# Reshaping a nanobody CDR3 against a tyrosine-rich strand of a DUF3219 family protein

## The site and the starting design

A surface crowded with tyrosines poses a mixed problem: each ring offers a broad face for packing, yet each carries a hydroxyl that prefers a polar partner. The target, a DUF3219 family protein from Bacillales, presents such a surface, with lysines and acidic residues interspersed and a strand whose backbone can pair with a binder. Every structure and every binding outcome described here was computed by a structure prediction model; none was measured.

Target sequence: MAKQVILNGNRIDVYNYKEETVAEKGEQAIHLSFDFKVSHQEYHDITTLLYDLYFDVSVPEDALEFRGMIDKYYTSLTNLYEEDAVGEFHLELKETDGEED

Starting nanobody sequence: QVQLAETGGGLVQPGGARTLSCAASESIISTWDIGWYRQAPGKPRELVAEIKSDGEIEYGDSLKGRFTISRDNAANTVNLQMNNLAPEDTALYYCNAFYEDPYNDAMYWGQGTQVTVSS

Predicted complex (target, then binder):
Amino acid sequence: MAKQVILNGNRIDVYNYKEETVAEKGEQAIHLSFDFKVSHQEYHDITTLLYDLYFDVSVPEDALEFRGMIDKYYTSLTNLYEEDAVGEFHLELKETDGEED
Amino acid sequence: QVQLAETGGGLVQPGGARTLSCAASESIISTWDIGWYRQAPGKPRELVAEIKSDGEIEYGDSLKGRFTISRDNAANTVNLQMNNLAPEDTALYYCNAFYEDPYNDAMYWGQGTQVTVSS
């Protein structure tokens, strides 16, 4: 599934997008799961973005906005020695459930 | 994929002690950066202690030497020993695992374990 996710104003084209409501310690929370690709040149900018704990998350196609945090991510580069190297990111975000009591 | 499980939380009296344990679903405890964070209601999540892959340890600023982080490679856990607990230590305590090399990055949070300090 091709979609766009905006994290703190940074637009990312995503695929394998999944949106769920899950029951966690803070009751019901939105959980997003998706993949995206980055070029070798974009890698540090993306990892710098992902260093933030909290995100203003927007999914315009679904009219969805929430405050969230990263639950997990992992990445791999296909080959650092090729000019067109691409990193594959998997990212999971969850809605914050109690930070703003 | 990695899953982190925190245990050891619960209710404790002021001045008491607790050991929290973070277990990983894969053998990463000896090779990844593993940290303990905490979050009190209405406050941002803050570092409590981190043990780096090279063994370097960092503690949060306000802990006054009361907390000790250690790695137990045989049990595949990272433990947080908390002593002389006070009401301000009441929080949800989270395990974090982080890995970075030239080819791969990964970061995982646990679900958290509640520590409540009350009389």

The site centers on the target strand from Met69 to Thr75, with Tyr43, Thr47 and Tyr51 on a neighboring helix. In the starting model, the binder's CDR3 ran along this strand. Binder Asp105 and Met107 paired backbone to backbone with target Thr75 and Tyr73, and framework residue Trp109 did the same with Asp71. Binder Met107 also packed against Ile70 and Tyr73, while framework residues Gln1 and Arg45 added contacts at the edges. Each round below was built on the best design so far.

## Round 1: Y103N

Y103N was predicted to leave binding essentially untouched, so the starting design stayed in place. Binder Tyr103, in CDR3, had only come near target Thr75 and Leu77. The asparagine formed a backbone-to-backbone hydrogen bond with Leu77, while Trp109 lost its packing on Met69. The small gain and small loss may have offset each other.

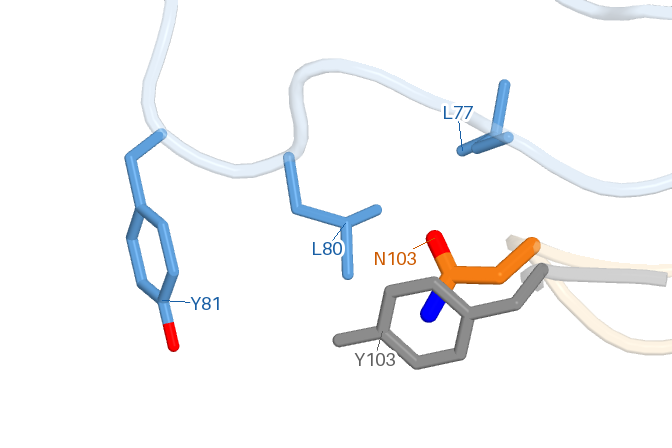
Close-up of Y103N, with the old side chain in gray, the new one in orange, and target residues Leu77, Leu80 and Tyr81 in blue. The close-ups each come from a single predicted structure, whose polar contacts are dashed; a bond that most other predictions lack is treated as absent in the text.

## Round 2: Y103L + A106F + Y108Q

Introduced together into the best design so far, these three CDR3 mutations were predicted to produce no net change in binding, and the starting design was again retained. Leu103 packed on target Leu77 and Leu80 and paired with the Leu77 backbone. Phe106 still packed on Tyr74, as Ala106 had, and Gln108 still lay against Lys72, as Tyr108 had. Binder Gln1, however, lost its hydrogen bond and packing with Tyr74. The added nonpolar contact may have been balanced by that loss, but the individual effects cannot be separated.

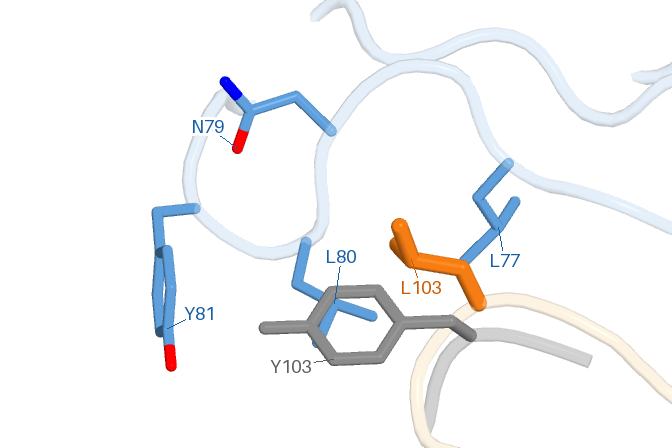
Close-up of Y103L, with target residues Leu77, Asn79, Leu80 and Tyr81.

## Round 3: D105N

The D105N variant was predicted to bind more strongly than the best design so far, and it was carried forward. Asp105, in the middle of CDR3, had hydrogen-bonded to target Tyr43 and paired with the Thr75 backbone. Asn105 kept that pairing, added a second hydrogen bond from its own backbone to Thr75, and turned to Tyr73 for packing and a hydrogen bond. Elsewhere, binder Arg45 came close to target Lys94, a pairing of like charges that would not be expected to help. Removing a negative charge that had no basic partner among its contacts may have favored the change.

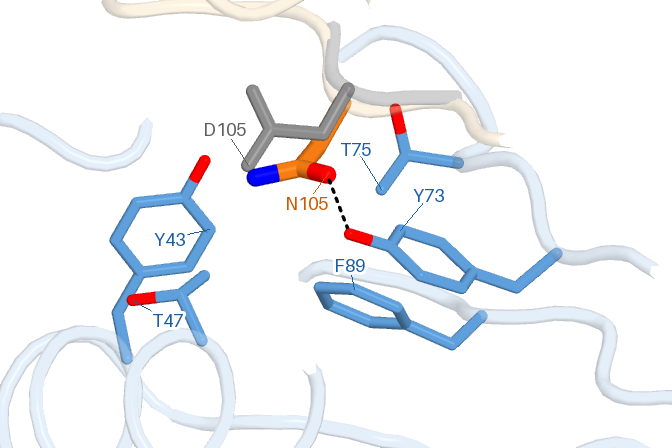
Close-up of D105N, with target residues Tyr43, Thr47, Tyr73, Thr75 and Phe89.

## Round 4: D101S + P102D + N104G

With these three CDR3 mutations made together, binding was predicted to improve, and the triple variant became the best design so far. The contacts do not explain why. Pro102 had packed on target Tyr81, whereas Asp102 only approached Leu77 and Leu80. Asp101 had been near Tyr43, but Ser101 made no steady contact. Residue 104 stayed loosely near Tyr43 and Thr75 as either asparagine or glycine. The benefit may lie in the loop itself, and it cannot be assigned to any one of the three.

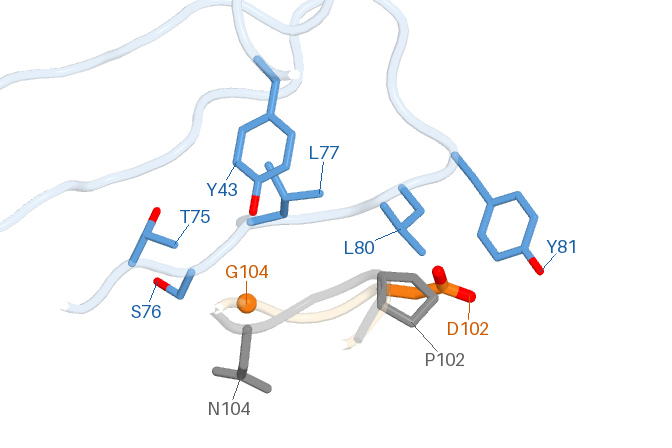
Close-up of P102D and N104G, with target residues Tyr43, Thr75, Ser76, Leu77, Leu80 and Tyr81.

## Round 5: F98Y

Introduced into the best design so far, F98Y was predicted to produce a large loss in binding, and it was not kept. Phe98, at the start of CDR3, packed on target Tyr51. With tyrosine there, the model no longer placed the residue reliably against the target. The two side chains differ only by a hydroxyl, so the likeliest reason is that this spot tolerates a polar group poorly.

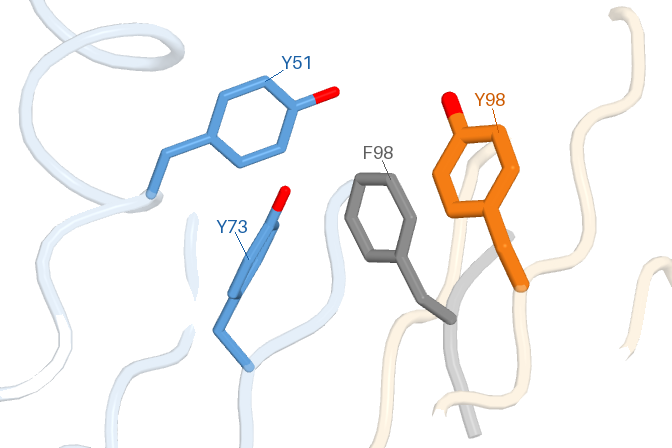
Close-up of F98Y, with target residues Tyr51 and Tyr73.

## Round 6: N105A

The N105A variant was predicted to bind more tightly than the best design so far, and it was carried forward. Asn105 had packed on target Tyr73 and paired with the Thr75 backbone. Ala105 gave up the side-chain packing but kept the pairing, with a further hydrogen bond from its backbone to Thr75. Nearby, binder Glu100 gained a hydrogen bond and packing with Thr47, and the backbone of Ser101 hydrogen-bonded to Tyr43; binder Pro44 lost its packing on target Glu99. A small, uncharged side chain seems to suffice here, with the backbone doing the work.

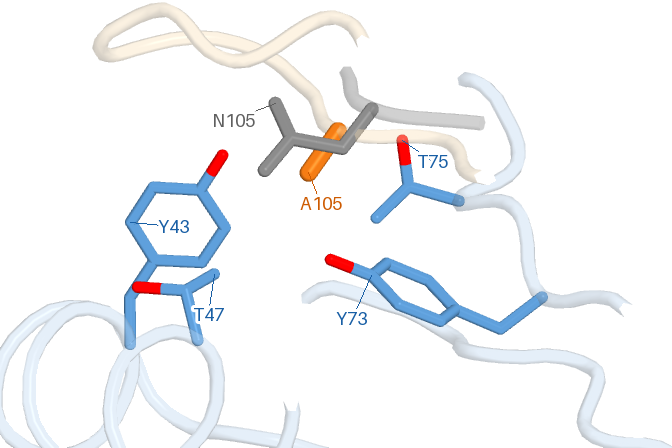
Close-up of N105A, with target residues Tyr43, Thr47, Tyr73 and Thr75.

## Round 7: F98Y + G104S + A106P

Had these three mutations been made together, binding would probably have been badly compromised, so the best design so far was unchanged. Phe98 had packed on target Tyr51, the backbone of Gly104 had hydrogen-bonded to Tyr43, and Ala106 had packed on Tyr74. None of the three replacements was placed with confidence. F98Y had already been predicted to cause a large loss by itself, so it may account for much of this one; what the serine and proline contributed remains unknown.

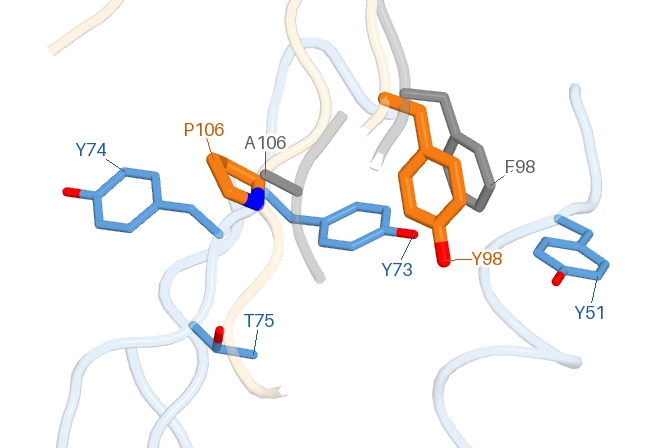
Close-up of F98Y and A106P, with the variant laid onto the earlier design's pose and target residues Tyr51, Tyr73, Tyr74 and Thr75.

## Round 8: A105F

Placed in the best design so far, A105F was predicted to produce a large loss in binding and was dropped. Ala105 had held target Thr75 through two backbone hydrogen bonds. For Phe105 the model gave no dependable position, so neither bond could be counted on. The much larger side chain probably did not fit where alanine had.

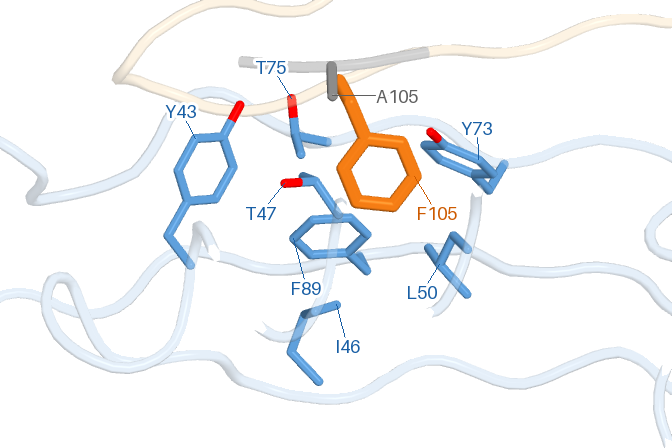
Close-up of A105F, with the variant laid onto the earlier design's pose and target residues Tyr43, Ile46, Thr47, Leu50, Tyr73, Thr75 and Phe89.

## Round 9: M107S

The M107S variant was predicted to bind far more weakly than the best design so far, which was kept. Met107 packed on target Ile70 and Tyr73 and paired with the Tyr73 backbone. Ser107 retained the pairing and some packing on Tyr73 but lost Ile70. Binder Trp109 moved onto Ile70, giving up its packing on Met69 and its hydrogen bond to the Ile70 backbone. Serine is probably too short and too polar to replace methionine's nonpolar contact.

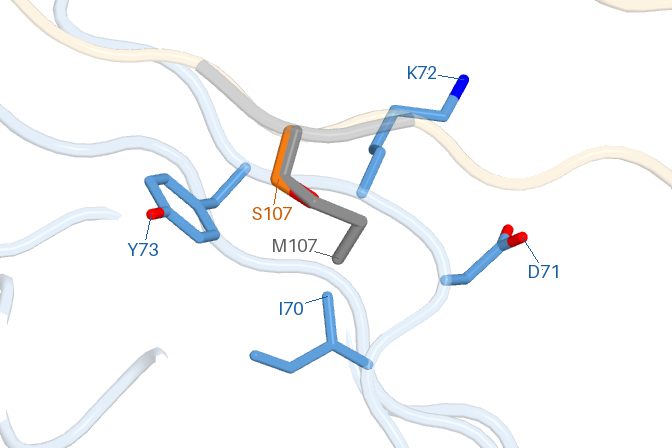
Close-up of M107S, with target residues Ile70, Asp71, Lys72 and Tyr73.

## Round 10: F98V

With F98V, binding was predicted to be about the same, and the best design so far stood. Val98 lost the packing on target Tyr51 and merely approached Tyr73. Binder Ala105 gained packing on Phe89, while Trp109 lost its backbone pairing with Asp71. Valine is smaller than phenylalanine but equally free of polar groups, which may be why it was tolerated.

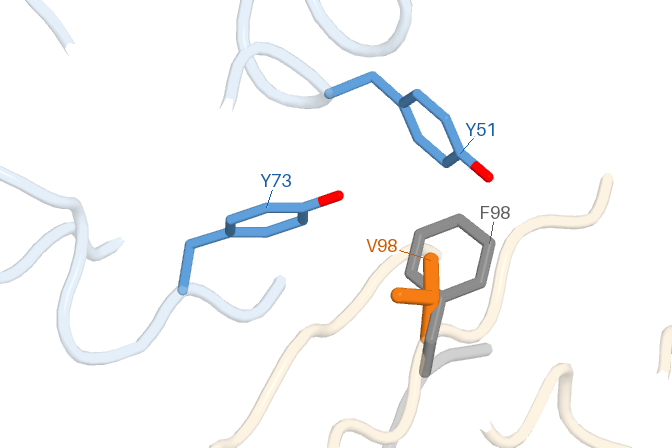
Close-up of F98V, with target residues Tyr51 and Tyr73.

## Round 11: Y108N

Introduced into the best design so far, Y108N was predicted to weaken binding, and it was not adopted. Tyr108, near the end of CDR3, packed on target Lys72 and Tyr74. Asn108 only came near Asp71 and Lys72, and binder Gln1 lost both its hydrogen bond and its packing with Tyr74. Binder Pro44 gained packing on target Glu99. Asparagine has no aromatic ring to lay against Tyr74, a plausible reason for the loss.

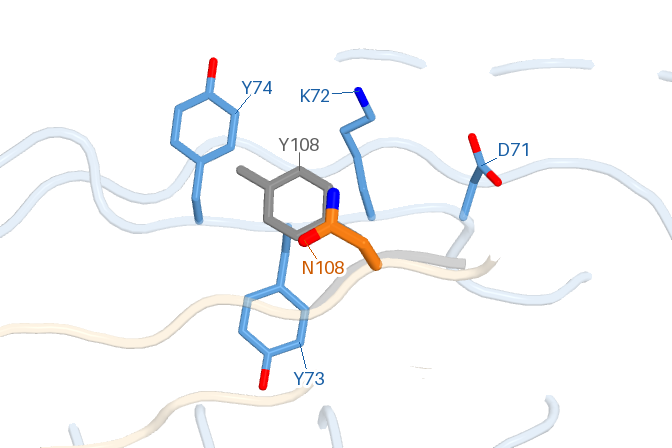
Close-up of Y108N, with target residues Asp71, Lys72, Tyr73 and Tyr74.

## Round 12: Y108G

The Y108G variant was predicted to show much weaker binding than the best design so far, which remained in place. Removing the side chain ended the packing on target Lys72 and Tyr74. Binder Gln1 lost its hydrogen bonds to both residues, and binder Glu100 lost its hydrogen bond to Thr47. The simplest inference is that glycine left nothing to cover this patch.

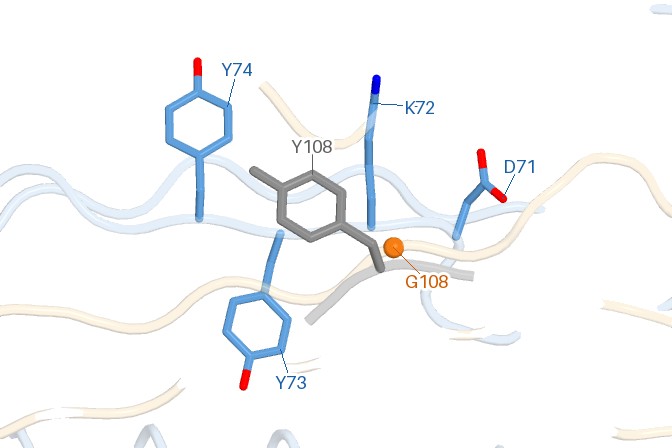
Close-up of Y108G, with target residues Asp71, Lys72, Tyr73 and Tyr74.

## Round 13: F98L + A105T + M107S

If these three mutations were combined, binding would probably be severely compromised, and the best design so far was retained. Leu98, Thr105 and Ser107 all lacked a reliable position, putting in doubt the packing on target Tyr51, Ile70 and Tyr73 and the backbone bonds to Tyr73 and Thr75. M107S had been predicted to cause a large loss alone and may dominate here; the leucine and threonine cannot be judged separately.

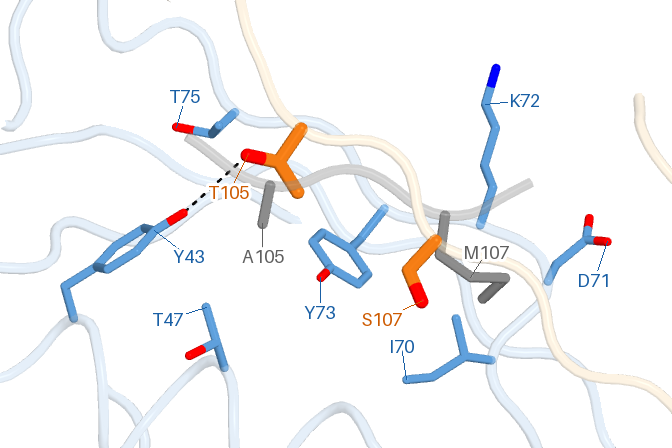
Close-up of A105T and M107S, with target residues Tyr43, Thr47, Ile70, Asp71, Lys72, Tyr73 and Thr75.

## Round 14: F98I + G104Q + M107Y

Made together in the best design so far, these mutations were predicted to produce a loss in binding, and they were set aside. Ile98 made no steady contact in place of Phe98's packing on target Tyr51. Gln104 kept the backbone hydrogen bond to Tyr43, and Tyr107 kept methionine's packing on Ile70 and Tyr73 as well as its backbone pairing. Binder Ala105 gained packing on Phe89, while Trp109 lost its pairing with Asp71. F98V had shown those same two shifts without a predicted penalty, so the contacts do not settle the cause.

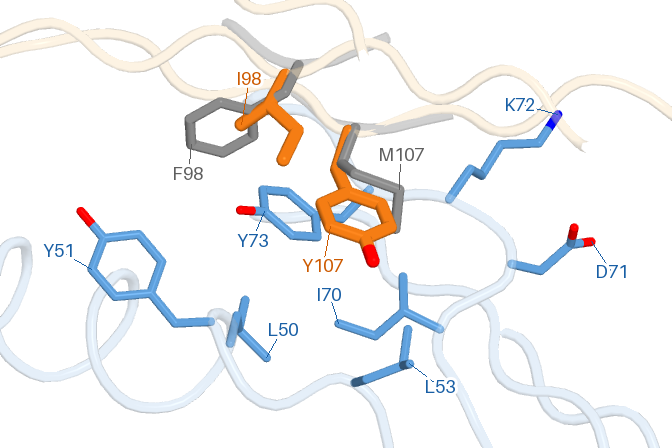
Close-up of M107Y and F98I, with target residues Leu50, Tyr51, Leu53, Ile70, Asp71, Lys72 and Tyr73.

## Round 15: F98I + E100L + G104N

This triple variant was predicted to bind on par with the best design so far, which was kept. Ile98 only neared target Tyr73. Binder Glu100 had hydrogen-bonded to and packed on Thr47 and Tyr51; Leu100 kept only packing on Thr47. Asn104 retained the backbone hydrogen bond to Tyr43 and added one to Thr75. Elsewhere, binder Pro44 packed on target Glu100, Ala105 packed on Phe89, and Trp109 lost its pairing with Asp71. The new contacts may have offset the lost ones.

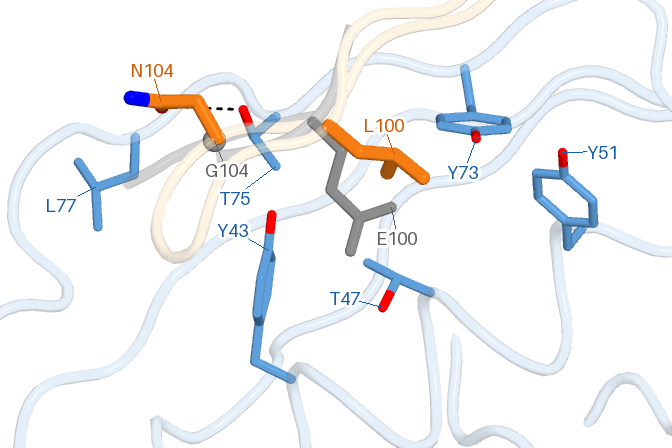
Close-up of E100L and G104N, with target residues Tyr43, Thr47, Tyr51, Tyr73, Thr75 and Leu77.

## Round 16: G104Y

With G104Y, binding would probably be untouched, and the best design so far was not replaced. Tyr104 kept the backbone hydrogen bond to target Tyr43 and added packing on Thr75, but neighboring binder Tyr103 lost its packing on Tyr81. One contact seems to have been exchanged for another.

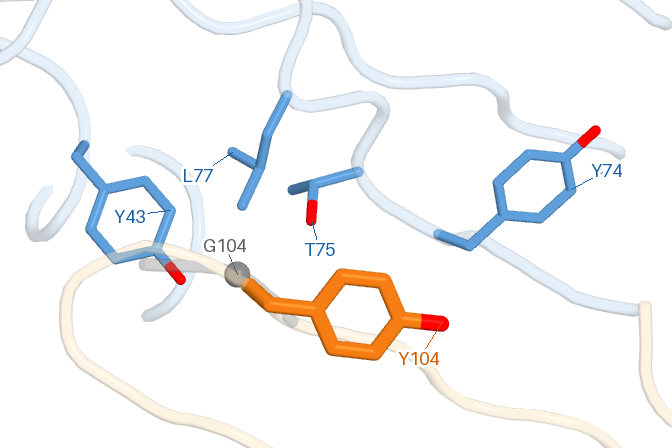
Close-up of G104Y, with target residues Tyr43, Tyr74, Thr75 and Leu77.

## Round 17: Y108L

Introduced into the best design so far, Y108L was predicted to produce a large loss in binding, and it was rejected. Leu108 still packed on target Lys72 but no longer on Tyr74, and binder Gln1 lost its hydrogen bonds to both. Leucine is nonpolar but not aromatic, which suggests that greasiness alone does not meet the need here.

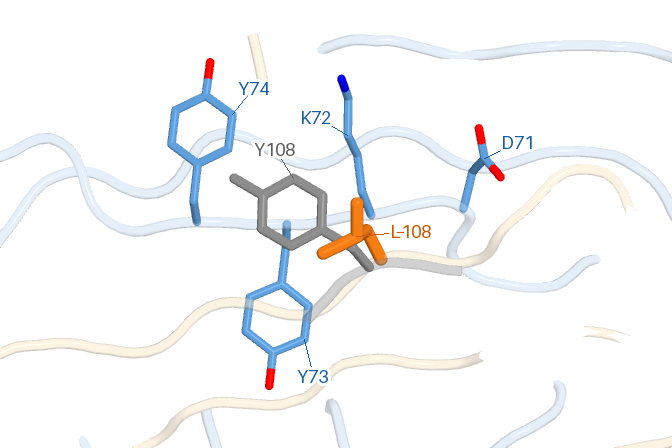
Close-up of Y108L, with target residues Asp71, Lys72, Tyr73 and Tyr74.

## The best design overall

The best design was the N105A variant from round 6. It differs from the starting nanobody by D101S, P102D, N104G and D105A, and it was predicted to bind far better than the starting design.

Final nanobody sequence: QVQLAETGGGLVQPGGARTLSCAASESIISTWDIGWYRQAPGKPRELVAEIKSDGEIEYGDSLKGRFTISRDNAANTVNLQMNNLAPEDTALYYCNAFYESDYGAAMYWGQGTQVTVSS

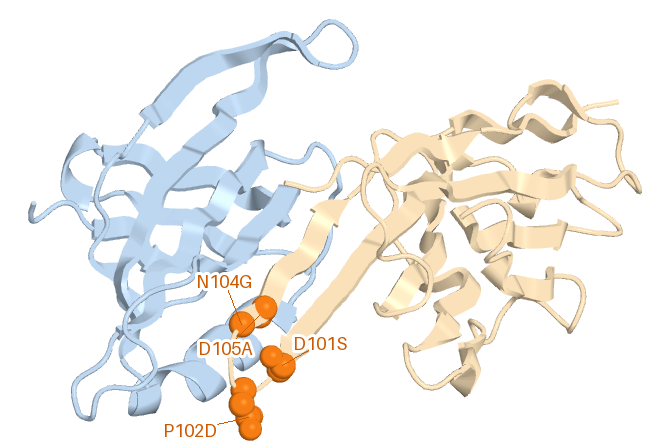
The whole final complex, with the target in pale blue, the binder in pale orange, and the side chains that differ from the start shown as orange spheres.

## What this target wants from a binder

The predictions favor a CDR3 that pairs with the target strand through its backbone and places a few well-chosen side chains around it. Position 107 favors a long nonpolar side chain against Ile70 and Tyr73. Serine was predicted to be costly there, and tyrosine kept the contacts but was tried only within a combination predicted to be weaker.

Position 108 favors tyrosine, packed on Lys72 and Tyr74. Asparagine, glycine and leucine were all predicted to weaken binding in the later designs. Glutamine was predicted to be neutral, but only in the starting background and alongside two other mutations.

Position 105 favors a small, uncharged residue that leaves the backbone bonds to Thr75 intact. In the predictions, asparagine improved on aspartate and alanine improved on asparagine, whereas phenylalanine brought a large loss. Threonine appeared only in a combination that fared badly.

Position 98 favors a nonpolar side chain: valine was tolerated and tyrosine was not, while isoleucine and leucine were seen only in combinations. Position 104 looks permissive, since its contact with Tyr43 comes from the backbone and tyrosine was neutral there. Position 103 accepted asparagine in the starting design.

The framework contacts of Gln1, Arg45 and Trp109 were never mutated, so their importance is only suggested by the model. Above all, the predictions advise against bulk at 105, a hydroxyl on the ring at 98, a short polar residue at 107, and the loss of the aromatic ring at 108.